The target was an AB hydrolase-1 domain-containing protein from Pseudomonadota, possibly a single domain of it. Its site combined helical positions with neighboring loops, offering charged, polar and hydrophobic side chains to the binder, an antibody Fv.

Target: MQAILVHGMGRTPLSMLLLARRLRAKGIEPALFGYSAALEGWERCRTRLRRFIEMRLSDGNFVAIGHSLGCVLIRAVAADLQIKPRACFFLAPPAVEPHVA

Starting Fv: VH: EVQLLESGGGLVQPGGSLRLSCAASGLSIKSYESTWVRQAPGKGLEWVSGIIAYNGRTYYADSVKGRFTISRDNSKNTLYLQMNSLRAEDTAVYYCAKAVHALSGFDYWGQGTLVTVSS VL: DIQMTQSPSSLSASVGDRVTITCRSSQGINDYLAWYQQKPEKAPQSLIYAADELESGVPSRFSGSGSGTDFTLTISNLQPEDFATYYCQQHKKHPYTFGGGTKVEIK

Here is the predicted structure of the unmutated complex.
């Protein structure tokens, strides 16, 4: 299983890196997507995320995990994906966090 | 190095059956999608059938639905096309082709195997 | 089904020329478009994926552009080895479909 991690800030957030390490320790392959909405524009971020995910759909078994703005970006691309993620996990106050098996 | 090797082509009478095989090496048959594409003599490319590796869903061109069946054997790293009720218009070179992820087209192609349907 | 209309069906050009091949889909396909090169009696080879991304080892004189419904393959500085038939193909929705092909001949 793969996990696509989408940060909320334009920088490489340390919290995503720690989450990635914990996921890998549990046998989940993490992939961190980096972007800057301010530098790129929203539509380019959407296209880059869709392509980033689609390049990793070799087995089609993945989850998407977003933080803050990253949650909005995941939702923006989800309808255009060839295969929808098994689950989306949103790390934002007061977001509902779905469990993933 | 990736290789796709088709086999099983030949001469068959109308109404007959034939089974094509595509043995993959250097690439897992469990990559994103495996397909069959055909090309009639002097004609363009026609997509025939595909199978999505992770969920096993199959798809067919309307011209072959109900007559052709795509399948795979993951233990042999091999793709198959069972062709029944063959018609003259099925005469073509049949290529095995693979997409390695959802963003790609067909990254790898075999050399093709000729199927001739004639009395 | 998504129809792919490719033009021209054939063209003649000289070495060094810039040639343009167009492909139009009957429905929006985002950038799920690939270009293939096929030489006589050979299997097709992948040239461009995602409408504009060159496959590894493809010369930089090849370029792709477009999204949605209108797509273009451009060959700058045409070389003798570029004699081939070129096909576009959509992979947004099954059944996947190819354009009719463009045969490129050198004068």
């Amino acid at each position: 299983m793969q996990a696509i991690l989408v940060h909320g800030m334009g920088r490489t957030p340390l919290s995503m890196l720690l989450l990635a390490r914990r996921l890998r320790a549990k046998g989940i392959e993490p992939a961190l997507f980096g972007y800057s909405a301010a530098l790129e524009g929203w539509e380019r971020c959407r296209t880059r995320l869709r392509r980033f995910i689609e390049m990793r759909l070799s087995d089609g078994n993945f989850v998407a995990i977003g933080h803050s703005l990253g949650c909005v970006l995941i939702r923006a691309v989800a309808a255009d994906l060839q295969i929808k993620p098994r689950a989306c996990f949103f790390l934002a106050p007061p977001a509902v966090e779905p469990h993933v098996a | 190095e990736v290789q796709l090797l088709e086999s099983g082509g030949g001469l068959v009478q109308p109404g007959g059956s034939l089974r094509l095989s595509c043995a993959a090496s250097g690439l897992s048959i469990k990559s994103y999608e495996s397909t069959w594409v055909r090309q009639a003599p002097g004609k363009g490319l026609e997509w025939v059938s595909g199978i999505i590796a992770y969920n096993g869903r199959t798809y067919y061109a309307d011209s072959v639905k109900g007559r052709f069946t795509i399948s795979r054997d993951n233990s042999k790293n091999t793709l198959y096309l069972q062709m029944n009720s063959l018609r003259a218009e099925d005469t073509a070179v049949y290529y095995c082709a693979k997409a390695v992820h959802a963003l790609s087209g067909f990254d790898y192609w075999g050399q093709g195997t000729l199927v001739t349907v004639s009395s | 089904d998504i129809q792919m209309t490719q033009s021209p069906s054939s063209l003649s050009a000289s070495v060094g020329d810039r040639v343009t091949i167009t492909c139009r889909s009957s429905q929006g396909i985002n950038d799920y478009l690939a270009w293939y090169q096929q030489k006589p009696e050979k299997a097709p080879q992948s040239l461009i994926y995602a409408a504009d991304e060159l496959e590894s080892g493809v010369p930089s004189r090849f370029s792709g552009s477009g999204s949605g419904t209108d797509f273009t393959l451009t060959i700058s500085n045409l070389q003798p080895e570029d004699f081939a038939t070129y096909y576009c193909q959509q992979h947004k929705k099954h059944p996947y479909t190819f354009g009719g092909g463009t045969k490129v001949e050198i004068k």

The helical part included R50, R51, E54, M55, R56 and D80, and the loops included L57 through G60, Q82 and I83. Numbering is sequential along each chain, and residues without a heavy-chain or light-chain label are the target's. All structures and effects on binding were computed, not measured. Each design was built on, and compared with, the best so far, called the template.

## Design 1

Heavy-chain K30Y was predicted to leave binding essentially as it was. This CDR-H1 lysine only grazed S58, and tyrosine found no lasting partner, so little seemed to be at stake here. The starting Fv remained the template.

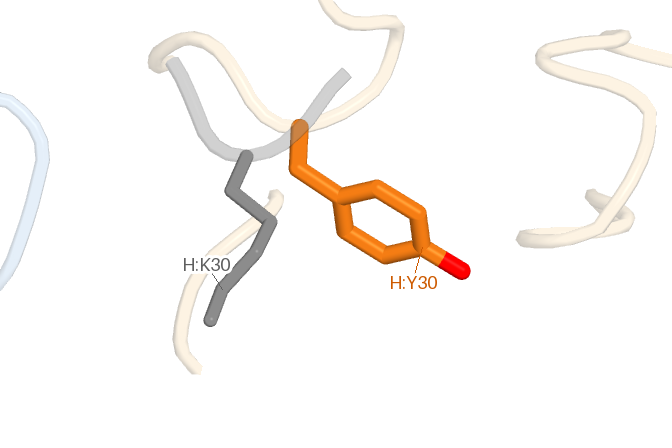
Heavy-chain K30Y, with the old side chain gray and the new one orange; target residues, blue in the close-ups, are too distant to appear here. In every panel, a dashed line is a polar contact in that particular model; the text follows the consensus of the predictions, so the two can differ.

## Design 2

The Fv bearing heavy-chain Y32H+Y54W was predicted to bind less tightly and was dropped. Histidine in CDR-H1 kept packing on I83 but traded packing on S58 for a backbone hydrogen bond. Tryptophan in CDR-H2 added S58 to tyrosine's contacts with D59, G60 and I83. These contacts did not explain the decline.

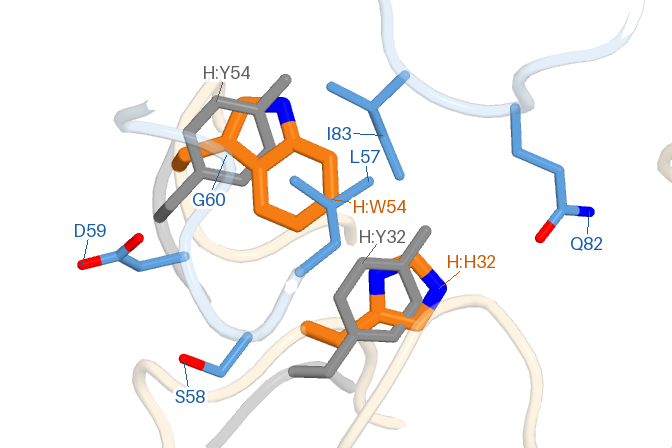
Heavy-chain Y32H+Y54W beside S58, D59, G60 and I83.

## Design 3

The light-chain K92R variant was expected to bind more strongly and became the template. In CDR-L3, lysine had offered only a backbone hydrogen bond to Q82. Arginine kept it and added bonds to Q82 and the D80 backbone. Its guanidinium group, with several hydrogen-bond donors, probably suited this cluster of acceptors.

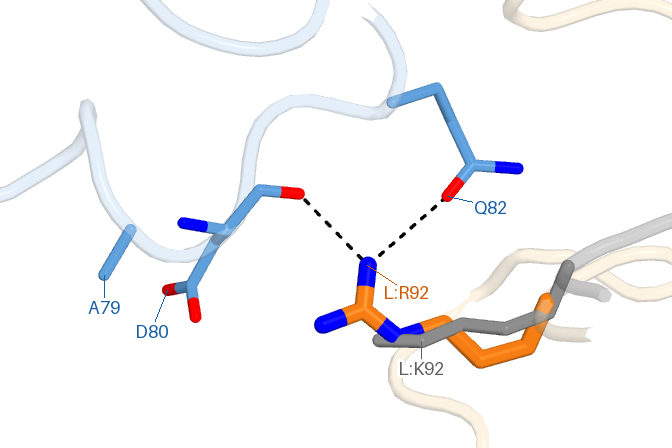
Light-chain K92R beside A79, D80 and Q82.

## Design 4

The computed effect of heavy-chain I29F plus light-chain H91S+R92K was unfavorable, so the template stayed. Heavy-chain position 29 made no steady contact either way. Serine lost histidine's backbone hydrogen bond to Q82, and returning to lysine removed arginine's extra bonds. A thinner network around Q82 was the likely cost.

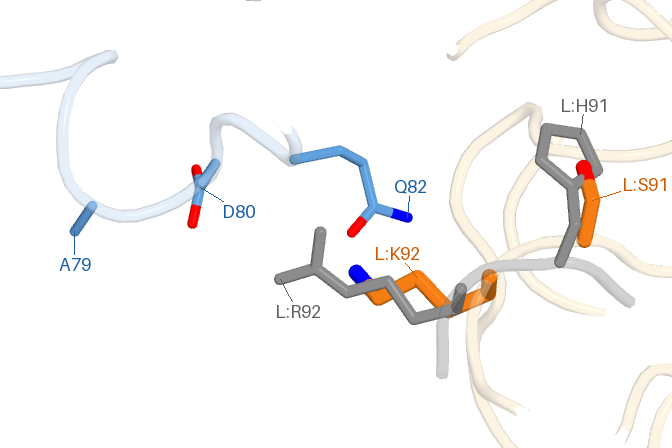
Light-chain H91S+R92K beside A79, D80 and Q82.

## Design 5

Heavy-chain S31T+H101R left predicted binding about where it was and was not adopted. Threonine, like serine, only brushed S58. In CDR-H3, arginine retained histidine's packing on M55 and added a hydrogen bond to its backbone, while heavy-chain A102 lost contact with L57.

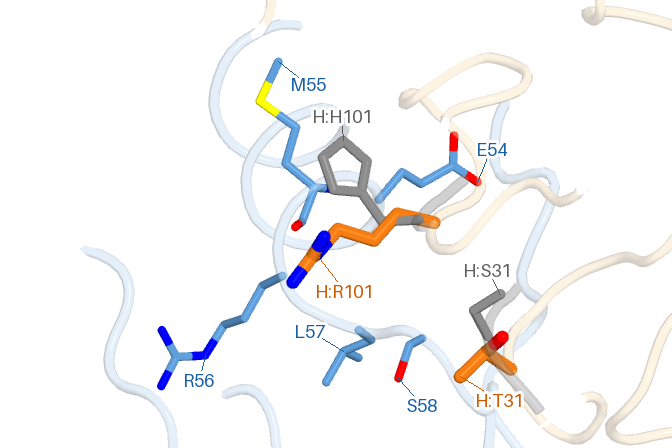
Heavy-chain S31T+H101R with E54, M55, R56, L57 and S58.

## Design 6

With light-chain Y32N, the Fv engaged the target less tightly in the model, and the substitution was discarded. This CDR-L1 tyrosine had packed on R50, E54 and Q82 and hydrogen-bonded to R50, E54 and the D80 backbone. Asparagine kept only the E54 bond, and light-chain H91 and R92 each lost a bond to Q82. The ring apparently both covered the site and steadied its neighbors.

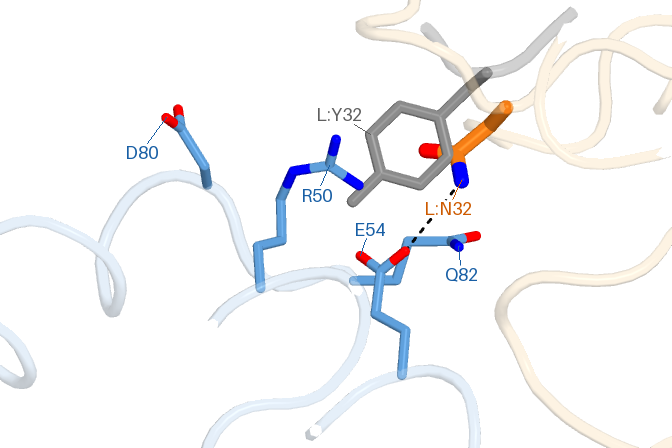
Light-chain Y32N among R50, E54, D80 and Q82.

## Design 7

Heavy-chain Y54K plus light-chain Y49G was expected to give weaker binding and was set aside. Lysine kept D59 and G60, lost I83 and brought a positive charge near R86. Glycine removed a framework tyrosine's faint contact with M55. Repulsion or lost packing could each have contributed.

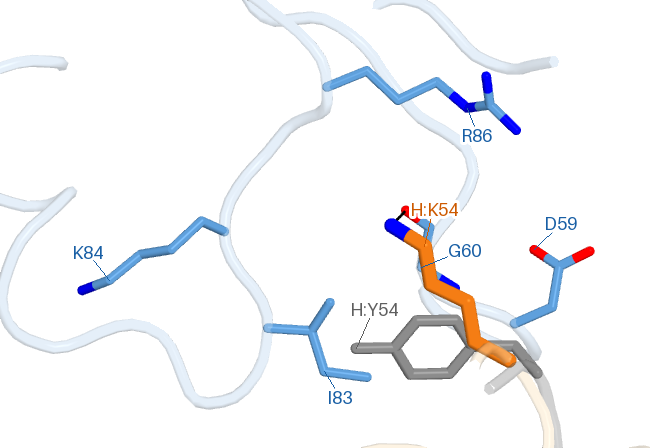
Heavy-chain Y54K near D59, G60, I83 and R86.

## Design 8

The predicted effect of heavy-chain V100L was negligible, leaving the template unchanged. Both hydrophobic side chains merely skimmed S58 from CDR-H3, so the extra carbon bought no new contact.

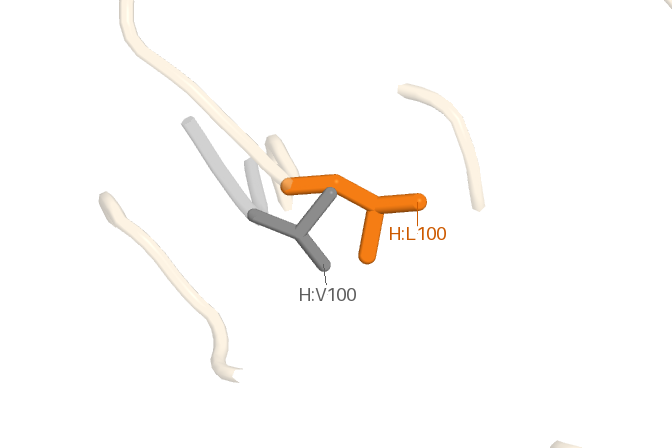
Heavy-chain V100L, with no target residue near enough to draw.

## Design 9

Heavy-chain S31T+V100L+H101R boosted predicted binding, and this design became the template. Threonine lay clear of the target and leucine still skimmed S58. Arginine, however, extended histidine's M55 packing across R56, L57 and S58 and bonded to the R56 backbone. Heavy-chain A102 gained I83 but lost its E54 backbone bond, while heavy-chain Y54 left G60 and I83.

Designs 5 and 8 had tested these substitutions in two parts without benefit. Leucine may have helped position the arginine, so the gain belonged to the combination.

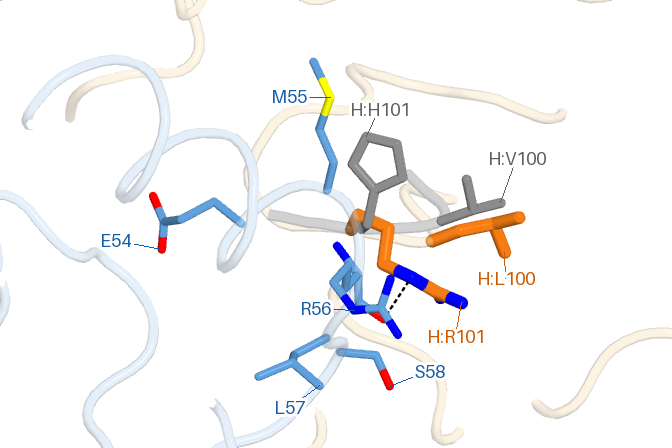
Heavy-chain V100L+H101R beside M55, R56, L57 and S58.

## Design 10

The Fv bearing heavy-chain Y32E plus light-chain A50F+D52N was predicted to bind far less tightly and was dropped. No reliable arrangement emerged, so its new contacts were unknown. Plausible liabilities were a charge replacing the ring against S58 and I83, extra bulk in CDR-L2 where alanine's backbone had bonded to R51, and loss of the aspartate that formed a salt bridge with R51.

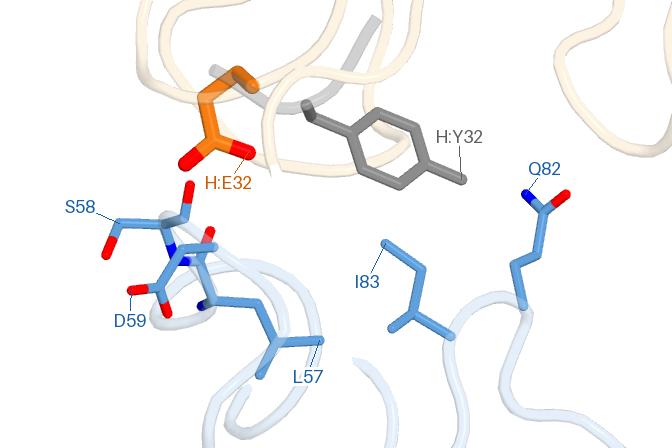
Heavy-chain Y32E with S58, D59, Q82 and I83.

## Design 11

The heavy-chain L103V plus light-chain Y49W variant was expected to bind more weakly and was not kept. Valine retained packing on E54 and M55 but lost leucine's R51 contact and backbone bond to E54. Tryptophan packed on M55, as tyrosine did in this template. The shorter valine may have fitted the helix less well, though neither substitution was tested alone.

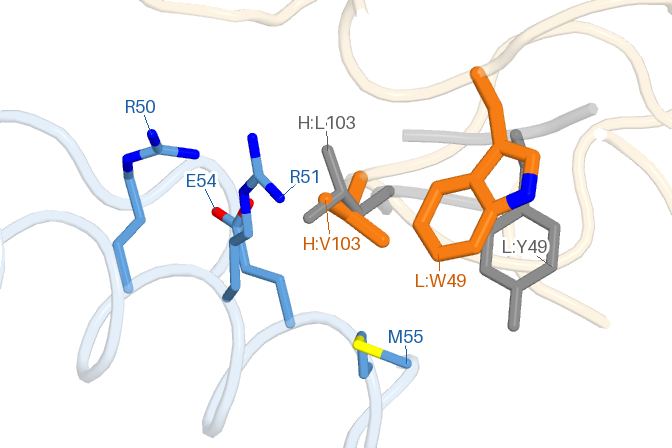
Heavy-chain L103V and light-chain Y49W beside R51, E54 and M55.

## Design 12

For heavy-chain Y54H plus light-chain Y49G, the computed effect was unfavorable, and the template stood. Histidine kept D59 and added G60, but glycine left M55 without its framework partner. Heavy-chain R101 also lost its R56 bond and L57 packing. As in design 7, the cost could have come from either chain.

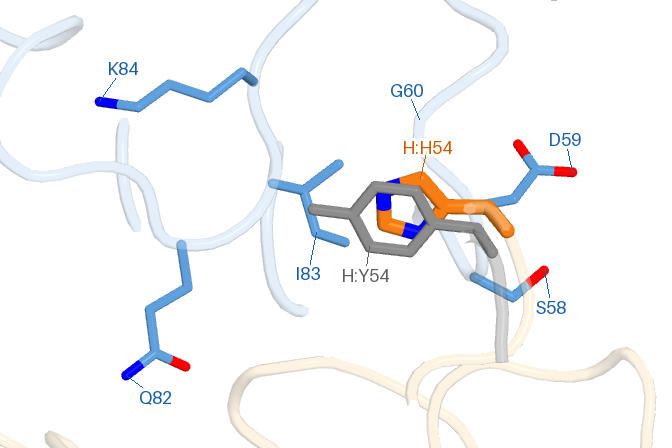
Heavy-chain Y54H near S58, D59 and G60.

## Design 13

Heavy-chain Y32H plus light-chain A50Y sharply reduced predicted binding and was discarded. Histidine held S58 but lost I83. Tyrosine kept alanine's backbone bond to R51 and added packing on R51 and M55, yet heavy-chain R101 and A102 lost contacts with R56, L57 and I83. The added bulk may have shifted the Fv away from those residues.

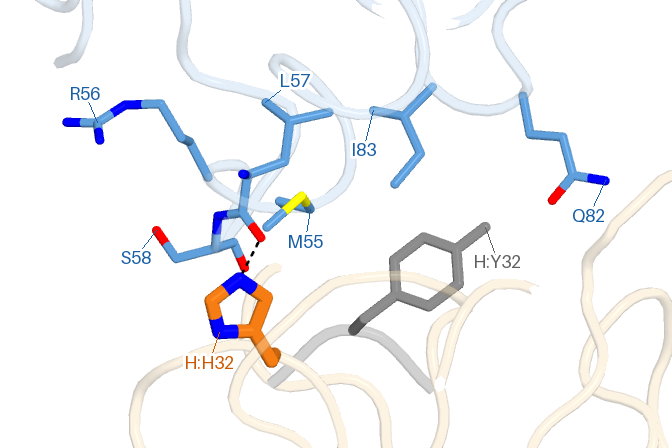
Heavy-chain Y32H near L57, S58 and I83.

## Design 14

The Fv bearing heavy-chain K30N plus light-chain N30I bound more tightly in the model and became the template. Heavy-chain position 30 stayed out of contact. In CDR-L1, isoleucine packed on D80, whereas asparagine had packed on R50. Heavy-chain A102 regained its E54 backbone bond and packed on Q82, and heavy-chain S104 met M55, although heavy-chain R101 lost its R56 bond. CDR-H3 may have settled better, but neither substitution could be credited alone.

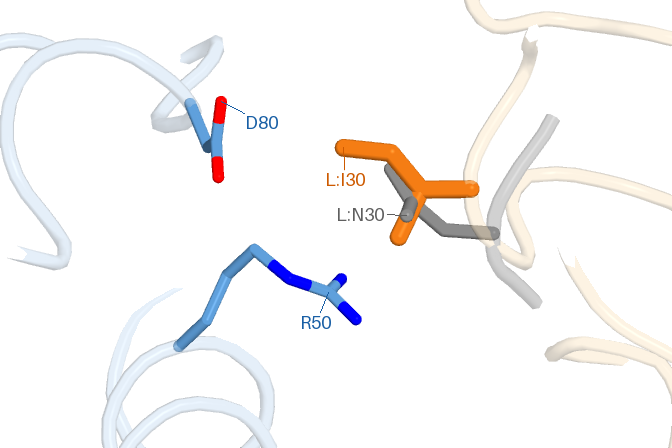
Light-chain N30I with R50 and D80.

## Design 15

Weaker binding was expected from heavy-chain Y54S plus light-chain Y49W+R92Y, which was set aside. Serine scarcely reached D59, while tryptophan preserved M55 packing. At light-chain position 92, tyrosine gave up arginine's D80 packing and its bonds to D80 and Q82. That loss was a plausible contributor, given design 3.

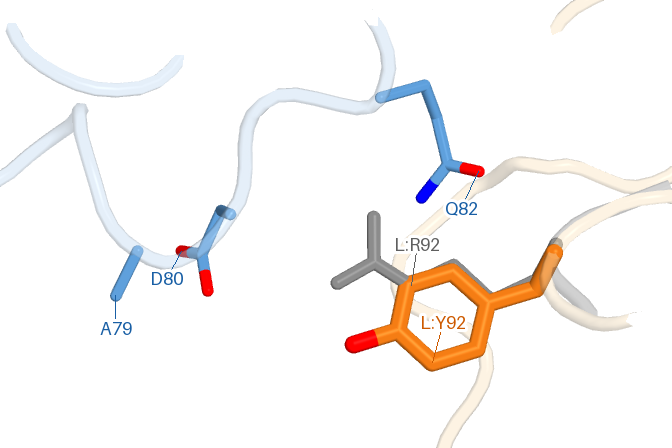
Light-chain R92Y beside A79, D80 and Q82.

## Design 16

The predicted effect of light-chain D31Y+Y32S+Y49W was strongly unfavorable, and the template was retained. The complex could not be modelled with confidence. The substitutions removed the aspartate bridging R50 and R51 and the ring spanning R50, E54 and Q82, and enlarged the side chain against M55. Losing two adjacent anchors was probably costly.

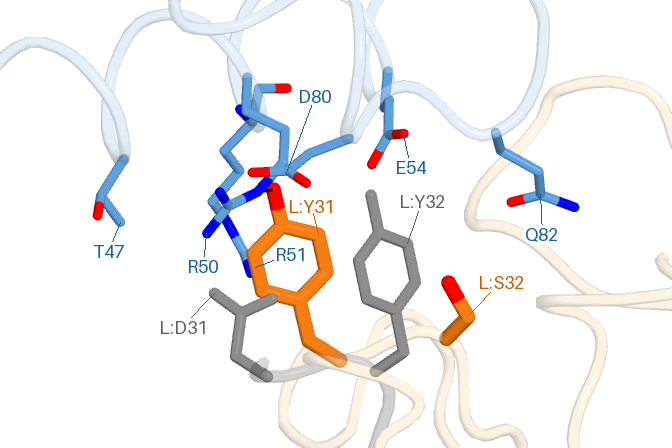
Light-chain D31Y+Y32S with R50, R51, E54 and Q82.

## What the predictions favored

Design 14 was the best overall, with a confidently modelled interface and far stronger predicted binding than the starting Fv. It carried heavy-chain K30N+S31T+V100L+H101R and light-chain N30I+K92R.

Final Fv: VH: EVQLLESGGGLVQPGGSLRLSCAASGLSINTYESTWVRQAPGKGLEWVSGIIAYNGRTYYADSVKGRFTISRDNSKNTLYLQMNSLRAEDTAVYYCAKALRALSGFDYWGQGTLVTVSS VL: DIQMTQSPSSLSASVGDRVTITCRSSQGIIDYLAWYQQKPEKAPQSLIYAADELESGVPSRFSGSGSGTDFTLTISNLQPEDFATYYCQQHRKHPYTFGGGTKVEIK

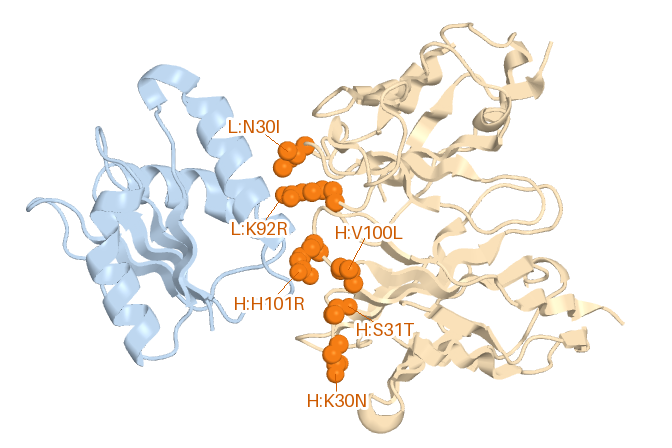
The final complex, with the target pale blue, the Fv pale orange and the substituted side chains as orange spheres.

The predictions favored acidic partners for R50 and R51, supplied by light-chain D31, D52 and E53. Single substitutions gave the clearest support to light-chain Y32, a hydrogen-bonding ring across R50, E54 and Q82, and light-chain R92, a versatile donor for D80 and Q82.

Evidence elsewhere came from combinations. Around E54, M55 and S58, the favored arrangement was heavy-chain R101 alongside L100 and T31, with small A102 and hydrophobic L103, flanked by light-chain Y49. Heavy-chain tyrosines 32 and 54 covered the loops, and light-chain I30 packed on D80.

Predicted binding suffered in designs that replaced those tyrosines, removed the acids, put bulky rings at light-chain position 50, shortened heavy-chain L103 or thinned the bonds to Q82. Added contacts appeared most useful when these anchors stayed in place.